User: Here is a 91-residue minibinder and its target, a HEAT repeat domain-containing protein from Bacteroidales, possibly just one domain of it.

Target: MEKNEILNSDCAVRRNAAGNPNTPADTLIELSKDSNCDVRSSAAGNPNTPADTLIELSKDSDYAVRSSAAGNPNTPADTLIELSKDSN

Starting design: SEELKREVKNILEQLEVNRAMLRRLRRDRREILENGGDPEALKEVEELIELIKETLYEDFEKVMKVAKETGDERVYEEAKKRATRIMEVVN

The predicted pose of the binder on its target:
């Protein structure tokens, strides 16, 4: 499925694409900015989401997104520690 | 007050994020042990685990204090129940 087709689809399609390990990184970057927090959370858990995008998802307004990013092995651990102390 | 209740919510959410982080760091430690047990990598991840545990304890104390300051017993009991369950991860 092409990037623009995914982005213009309903949220279930976008969420499934965000969770799919075969989804290209440029599509995952866009899905990480999705208005729907379940889509962003799926992108935060995806093994192919770029580290810079995971750093941004670690600062997401939705705590479930931040939790998913914190659990992702590709999120830099020192970034997570800094954020754990800067939560306020 | 509404501000205090928002602060309780924010601290509880941070506890949940730090729980996910602790679980991830413990998985990292397990993986290092299974792959040769590099002493330098183990030292680093164990230091991070202890820092997150300290942060969890600090935030637990803070959320219980702020929840009490709301004067709303339902907020206090719900915060206590949720925060206590999150802190089970430390053990």
């Amino acid at each position: 499925m092409e990037k623009n087709e995914i982005l213009n689809s309903d949220c279930a399609v976008r969420r499934n694409a965000a969770g799919n390990p075969n989804t290209p990184a440029d599509t995952l970057i866009e899905l990480s900015k999705d208005s729907n927090c379940d889509v962003r959370s799926s992108a935060a858990g995806n093994p192919n989401t770029p580290a810079d995008t995971l750093i941004e998802l670690s600062k997401d307004s939705d705590y479930a997104v931040r939790s998913s990013a914190a659990g992702n092995p590709n999120t830099p651990a020192d970034t997570l520690i800094e954020l754990s102390k800067d939560s306020n | 007050s509404e501000e205090l209740k928002r602060e309780v919510k924010n601290i509880l959410e941070q506890l949940e994020v730090n729980r996910a982080m602790l679980r991830r760091l413990r998985r990292d430690r397990r993986e290092i042990l299974e792959n040769g047990g590099d002493p330098e990598a183990l030292k680093e991840v164990e230091e991070l685990i202890e820092l997150i545990k300290e942060t969890l304890y600090e935030d637990f104390e803070k959320v219980m204090k702020v929840a009490k300051e709301t004067g709303d017993e339902r907020v206090y009991e719900e915060a206590k129940k949720r925060a206590t369950r999150i802190m089970e991860v430390v053990n």

How does the binder sit?

Advisor: Its first helix makes most of the interface. Binder Glu13 and Glu16 lie against target Tyr63, binder Val17 and Ala20 meet target Ser67, and binder Met21 rests on target Leu80 and Ser84. The binder's Arg24 and Arg27 hydrogen-bond to the backbone of the target loop spanning Gly71 to Thr75. From the second helix, binder Leu48 and Ile52 cover target Ile81. All structures and binding changes here are computed, not measured. Each variant is compared with the parent, the best design so far.

User: If the starting design acquires Glu7Arg and Arg26Phe, which way does binding move?

Advisor: Upward, by prediction, so this becomes the parent. Neither first-helix position holds a steady target contact before or after, and binder Arg24 loses its packing against target Leu80. The contacts don't explain the gain.

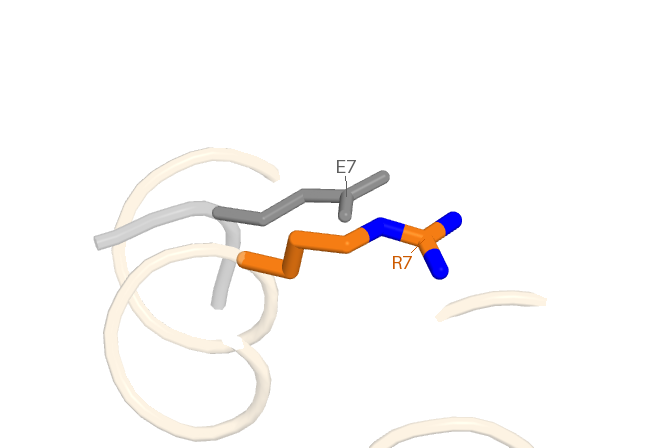
Glu7Arg, with the old side chain gray and the new one orange; target residues, blue in close-ups, are too distant to appear here. Only one of the repeated predictions is pictured each time, with dashes for its possible hydrogen bonds; the text follows the consensus of the predictions, so the two can differ.

User: Were the binder to carry Ala20Lys, how would it fare?

Advisor: Likely far worse, so the parent stays. Binder Ala20 sits against target Ser67, and with lysine there is no reliable docked structure. The first helix probably approaches too closely here to accommodate a long, charged side chain.

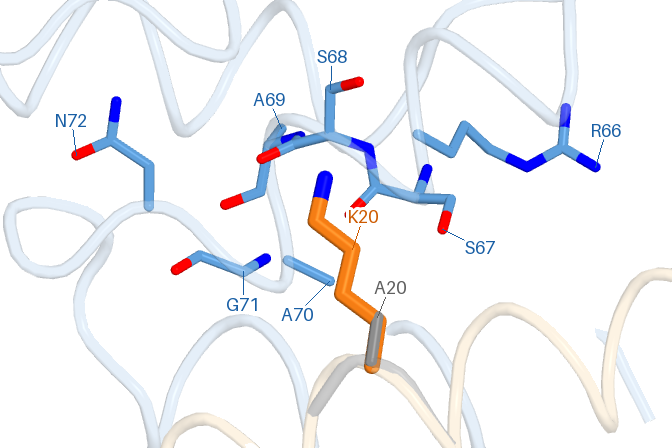
Ala20Lys overlaid on the parent's pose, beside target Arg66 through Asn72.

User: True or false: Glu16Gln with Leu48Ala weakens predicted binding.

Advisor: True, and both are dropped. Binder Gln16 still meets target Tyr63, and binder Ala48 still meets target Ile81. Binder Arg24 regains target Leu80, but binder Ile52 loses target Ile81. Thinner hydrophobic cover over that isoleucine may be the cost, though the two edits aren't separated.

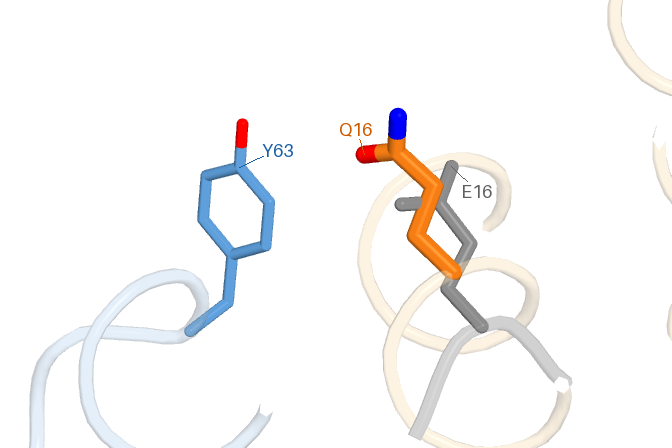
Glu16Gln beside target Tyr63.

User: Rate Lys5Arg with Glu16His: helps, hurts, or neutral?

Advisor: It helps in the prediction, and both carry forward. Binder position 5 has no steady target contact either way, while binder His16 lies against target Tyr63 as the glutamate did. A histidine ring may suit an aromatic neighbor better than a carboxylate does, but neither edit can be credited alone.

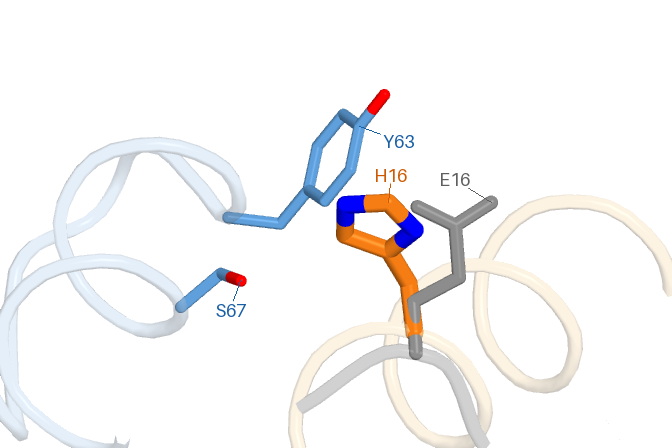
Glu16His with target Tyr63 and Ser67.

User: Suppose the parent acquires Arg24Ala and Leu51Ala. Where does binding go?

Advisor: Sharply downward, the prediction says, so neither is kept. Binder Arg24 hydrogen-bonds to the backbone of target Asn72, Pro73 and Thr75, while binder Leu51, on the second helix, touches target Ile81 and Lys85. The variant cannot be placed with confidence. Alanine lacks both arginine's side-chain hydrogen-bond donors and leucine's reach, so either loss could matter.

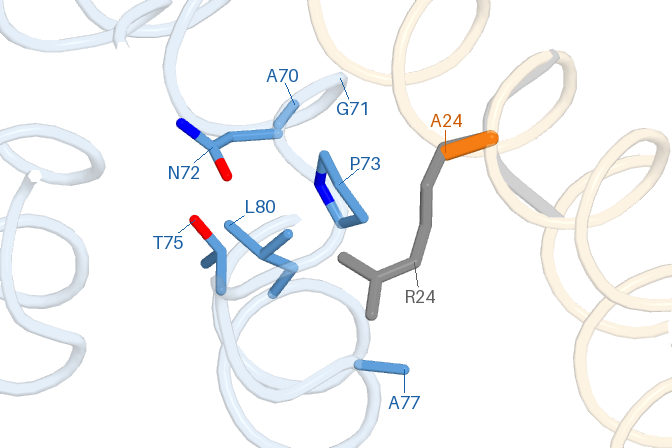
Arg24Ala overlaid on the parent's pose, near target Gly71, Asn72, Pro73 and Thr75.

User: How would a binder with only Arg24Thr compare with the parent?

Advisor: Likely far worse, and it is discarded. No dependable complex emerges, and this time the change is at binder Arg24 alone. Threonine is probably too short to replace an arginine that lies along target Gly71 and Pro73 and offers its guanidinium group to the loop backbone.

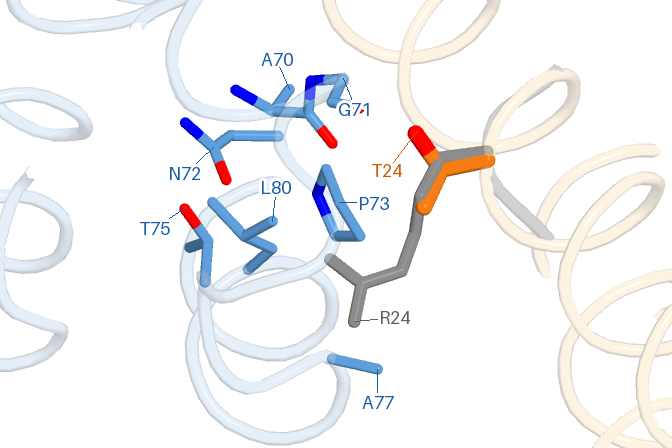
Arg24Thr overlaid on the parent's pose, near target Asn72, Pro73, Thr75 and Leu80.

User: True or false: Gln14His with Leu48Phe lowers predicted affinity.

Advisor: True, so the parent stands. Binder Gln14 only grazes target Ser84, whereas histidine hydrogen-bonds to the backbone of target Ser84 and Asp86. Binder Phe48 keeps target Ile81 and adds target Ala77. Meanwhile, binder Met21 trades target Ile81 for Ala70 and Leu83, and binder Leu51 loses target Lys85. The new contacts may come at the price of a poorer fit nearby.

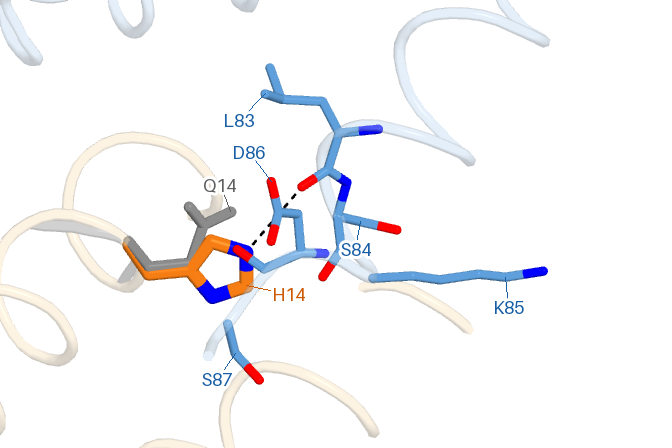
Gln14His beside target Leu83 through Ser87.

User: Does Glu13Pro with Leu48Phe help, hurt, or do nothing?

Advisor: It is predicted to hurt badly, and neither stays. In the parent, binder Glu13 meets target Tyr63 and binder Leu48 meets target Ile81, but the variant has no trustworthy placement. Proline lacks the backbone hydrogen that a helix needs and may distort the first helix, while phenylalanine could add crowding.

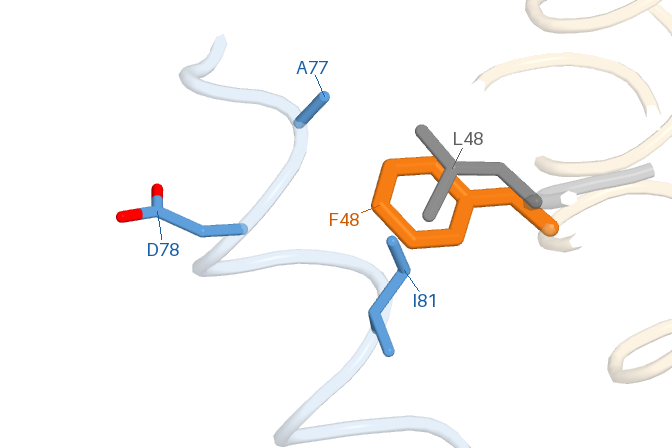
Leu48Phe with target Ala77, Asp78 and Ile81.

User: If the parent takes on Leu51Ala and Ile52Tyr, which way does binding move?

Advisor: Far downward, by prediction, so the parent is unchanged. Both second-helix residues rest on target Ile81, with binder Leu51 also reaching target Lys85, and the variant finds no convincing fit. Shrinking one side chain while enlarging its neighbor plausibly spoils the surface that receives the target's isoleucine.

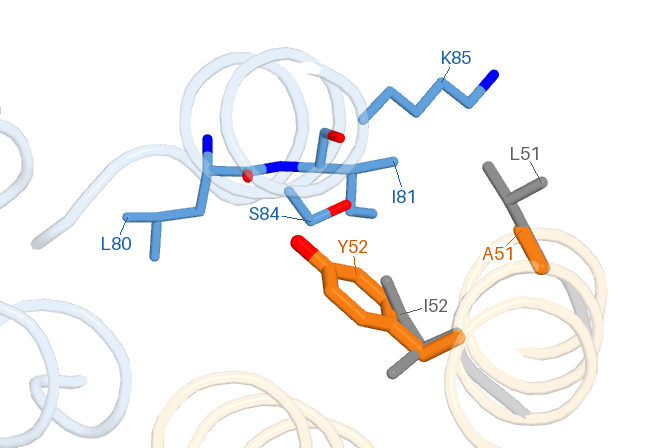
Ile52Tyr and Leu51Ala overlaid on the parent's pose, with target Leu80, Ile81, Ser84 and Lys85.

User: Were the binder to carry Val17Trp and Ala20His, how would it do?

Advisor: Likely much worse, and both are dropped. Binder Val17 and Ala20 face target Arg66 and Ser67 respectively, and with the rings in place the docking is uncertain. As with Ala20Lys, this suggests little spare room between the helices, although either edit could be responsible.

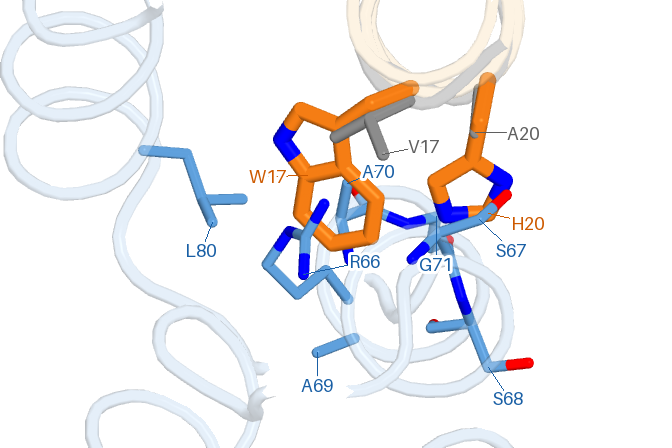
Val17Trp and Ala20His overlaid on the parent's pose, with target Arg66 through Gly71 and Leu80.

User: True or false: Met21Ile weakens predicted binding.

Advisor: False, it is predicted to bind more strongly and becomes the parent. Binder Met21 touches target Leu80 and Ile81, while isoleucine meets target Leu80, Leu83 and Ser84. Binder Val17 switches from target Arg66 to Leu83, and binder Gln14 gains a hydrogen bond to that leucine's backbone, though binder Leu51 loses its contacts. A branched, less flexible hydrophobic side chain seems to seat the first helix better.

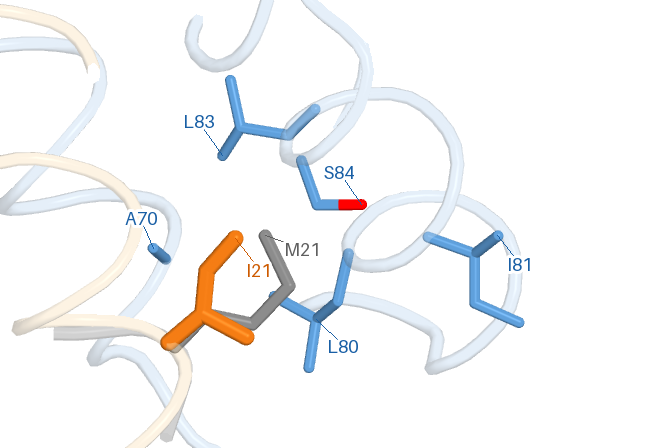
Met21Ile among target Ala70, Leu80, Ile81, Leu83 and Ser84.

User: Rate Leu51Tyr with Asp59Asn: helps, hurts, or neutral?

Advisor: It helps, as modelled, and both second-helix edits carry forward. Neither old residue has a steady target contact in the parent. Now binder Tyr51 brushes target Ile81 and Ser84, binder Asn59 just reaches target Asp86, and binder Ile11 and Lys62 gain contacts with target Asn88. Removing a negative charge near the target's aspartate may ease repulsion, but the tyrosine could also contribute.

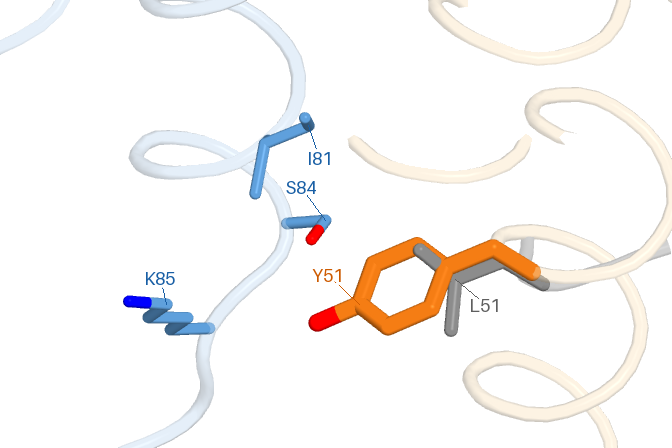
Leu51Tyr with target Ile81, Ser84 and Lys85.

User: Suppose the parent gains Asn10Asp and Gln14Leu. Where does binding go?

Advisor: Probably nowhere: the prediction stays about flat, and the parent is retained. Binder position 10 loses its hydrogen bond to target Asn88. Binder position 14 exchanges hydrogen bonds to the backbone of target Leu83 and Ser84 for packing along target Ser84 to Asp86. Other contacts with target Asn88 go too, but a new salt bridge from binder Arg7 to target Asp86 may help offset the losses.

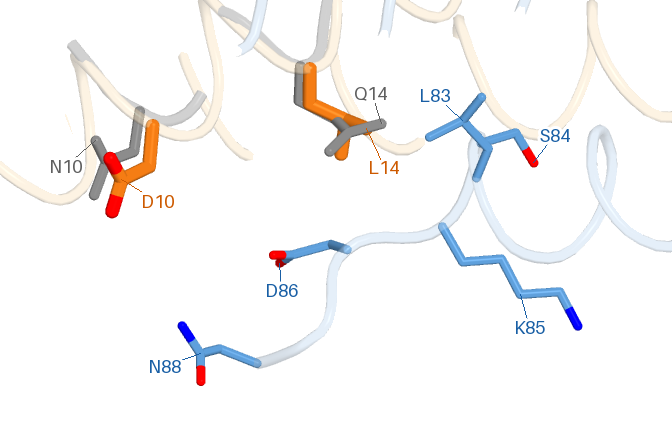
Gln14Leu and Asn10Asp with target Leu83 through Asp86 and Asn88.

User: How would the binder fare with Leu48Phe alone?

Advisor: Likely worse than the parent, so leucine stays. The ring keeps target Ile81 and adds target Leu80, while binder Ile11 loses target Asn88. Leucine's shape apparently suits this patch better. Phenylalanine may therefore account for the earlier setback with Gln14His, although that variant has a different parent.

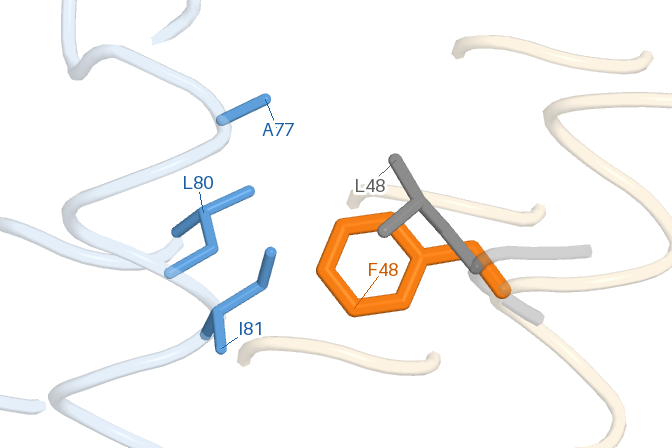
Leu48Phe with target Ala77, Leu80 and Ile81.

User: True or false: Val17Thr with Tyr51Glu weakens predicted binding.

Advisor: True, by a wide margin, and neither is kept. Binder Thr17 still touches target Leu83, and binder Glu51 replaces the tyrosine's light contacts with a salt bridge to target Lys85. However, binder Ala20 leaves target Ser67, and binder Asn10 and Arg24 lose hydrogen bonds to target Asn88 and Ala70 respectively. Polar groups beside hydrophobic target residues may cost more than the salt bridge returns.

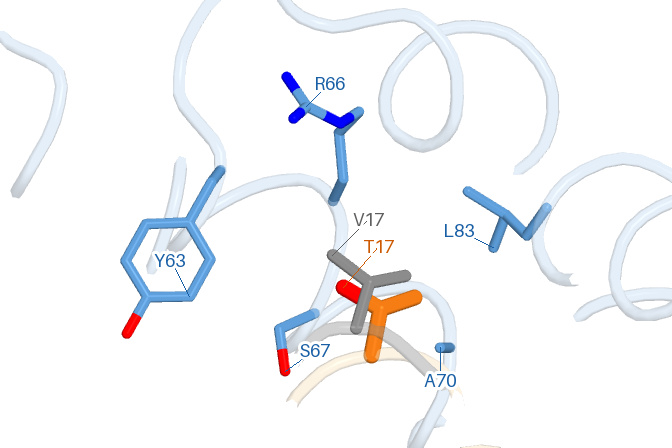
Val17Thr with target Tyr63, Arg66, Ser67, Ala70 and Leu83.

User: How does Gln14Pro with Arg27Glu rate: helpful, harmful, or neutral?

Advisor: Very harmful in the prediction, so both are discarded. Binder Pro14 touches target Ser87 but lacks glutamine's hydrogen bonds, and binder Glu27 loses arginine's bond to the backbone of target Gly71. Binder Asn10 and Ile11 also let go of target Asn88. Proline may bend the first helix, and a carboxylate cannot donate a hydrogen bond, so both edits are suspects.

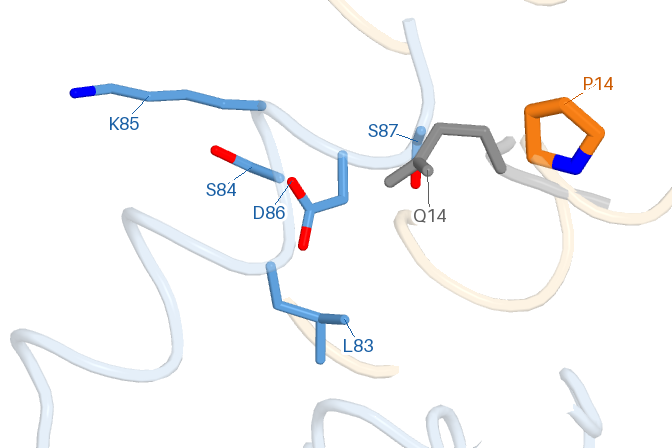
Gln14Pro beside target Leu83 through Ser87.

User: If the parent acquires Ile21Asn and Arg24Tyr, which direction does binding take?

Advisor: Steeply downward, as computed, and the parent stays. Binder Ile21 lies on target Leu80, Leu83 and Ser84, and binder Arg24 bonds to the backbone of target Ala70, Asn72, Pro73 and Thr75. The variant yields no reliable complex. Asparagine puts a polar amide against leucines and tyrosine cannot reproduce arginine's bonding, so both sites probably suffer.

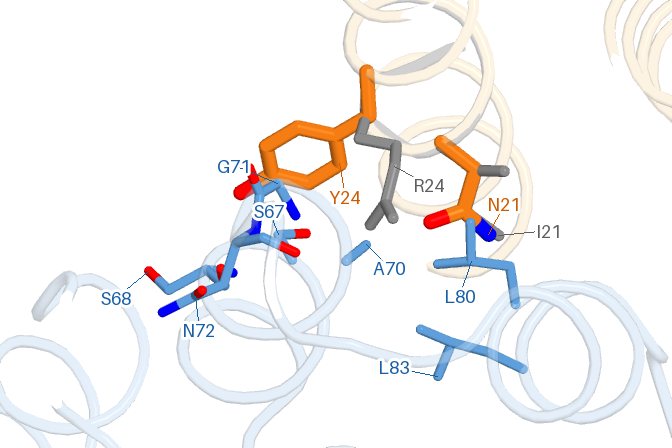
Arg24Tyr and Ile21Asn overlaid on the parent's pose, near target Ala70, Gly71, Asn72, Leu80 and Leu83.

User: Were the binder to carry Ile21Pro and Arg27Pro, how would it compare?

Advisor: Likely far worse, and neither carries forward. The edits replace the binder's isoleucine on target Leu80 and Leu83 and its arginine bonded to target Gly71, leaving no credible docked arrangement. The prolines probably disrupt the first helix as well as removing those side chains.

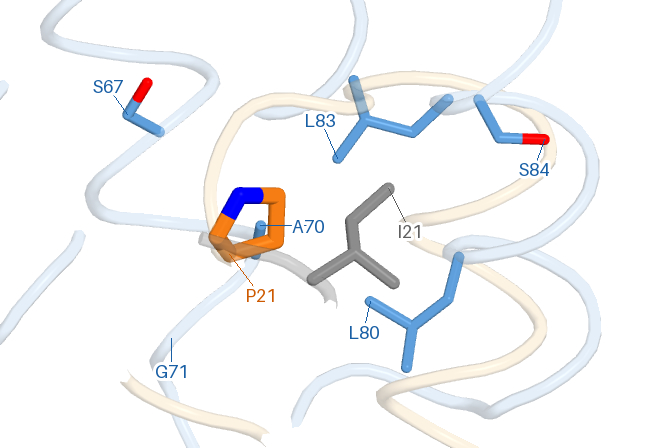
Ile21Pro overlaid on the parent's pose, near target Ala70, Leu80, Leu83 and Ser84.

User: True or false: Asn18Val lowers predicted affinity.

Advisor: False, predicted binding barely shifts, and the parent is retained. Binder Asn18, on the first helix, touches target Ser84 and hydrogen-bonds to its backbone, whereas valine only skims it. Binder Asn10 and Arg24 also lose their bonds to target Asn88 and Ala70 respectively, which suggests these particular hydrogen bonds are dispensable.

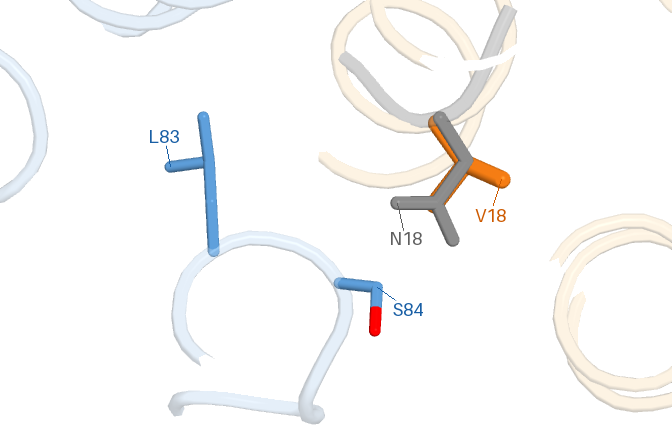
Asn18Val with target Leu83 and Ser84.

User: Which design comes out best overall?

Advisor: The one carrying Lys5Arg, Glu7Arg, Glu16His, Met21Ile, Arg26Phe, Leu51Tyr and Asp59Asn. It is predicted to bind far better than the start, with a confidently modelled interface.

Final design: SEELRRRVKNILEQLHVNRAILRRLFRDRREILENGGDPEALKEVEELIEYIKETLYENFEKVMKVAKETGDERVYEEAKKRATRIMEVVN

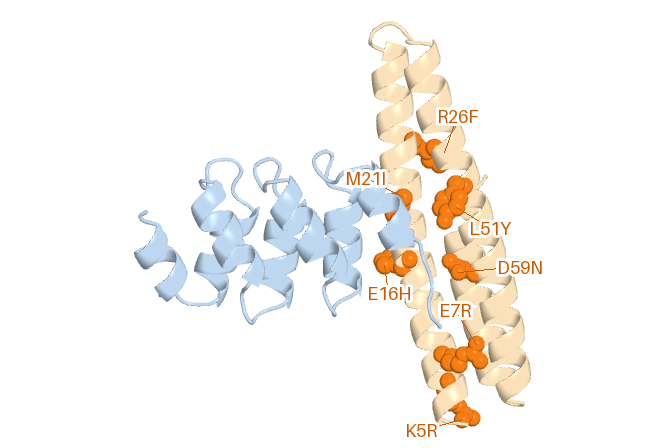
The whole final complex, with the target pale blue, the binder pale orange and side chains that differ from the start as orange spheres.

User: What does this target want from a binder?

Advisor: The predictions favor an unbroken first helix with arginine at binder position 24, hydrogen-bonding to the target backbone around Asn72 to Thr75. They favor a small residue at binder position 20 against target Ser67, isoleucine over methionine at binder position 21 on target Leu80 and Leu83, and leucine over phenylalanine at binder position 48 on target Ile81. Single edits support each of these choices.

Paired edits point more tentatively to binder His16 beside target Tyr63, binder Val17 on target Leu83, binder Arg27 at target Gly71, binder Tyr51 near target Ile81 and an uncharged binder Asn59 near target Asp86. Binder positions 10, 14 and 18 tolerate some change.

The predictions argue against replacing binder Arg24, adding bulk around binder positions 17 and 20, putting prolines in the first helix, or making the hydrophobic contacts polar. An added hydrogen bond or salt bridge does not by itself mean better predicted binding.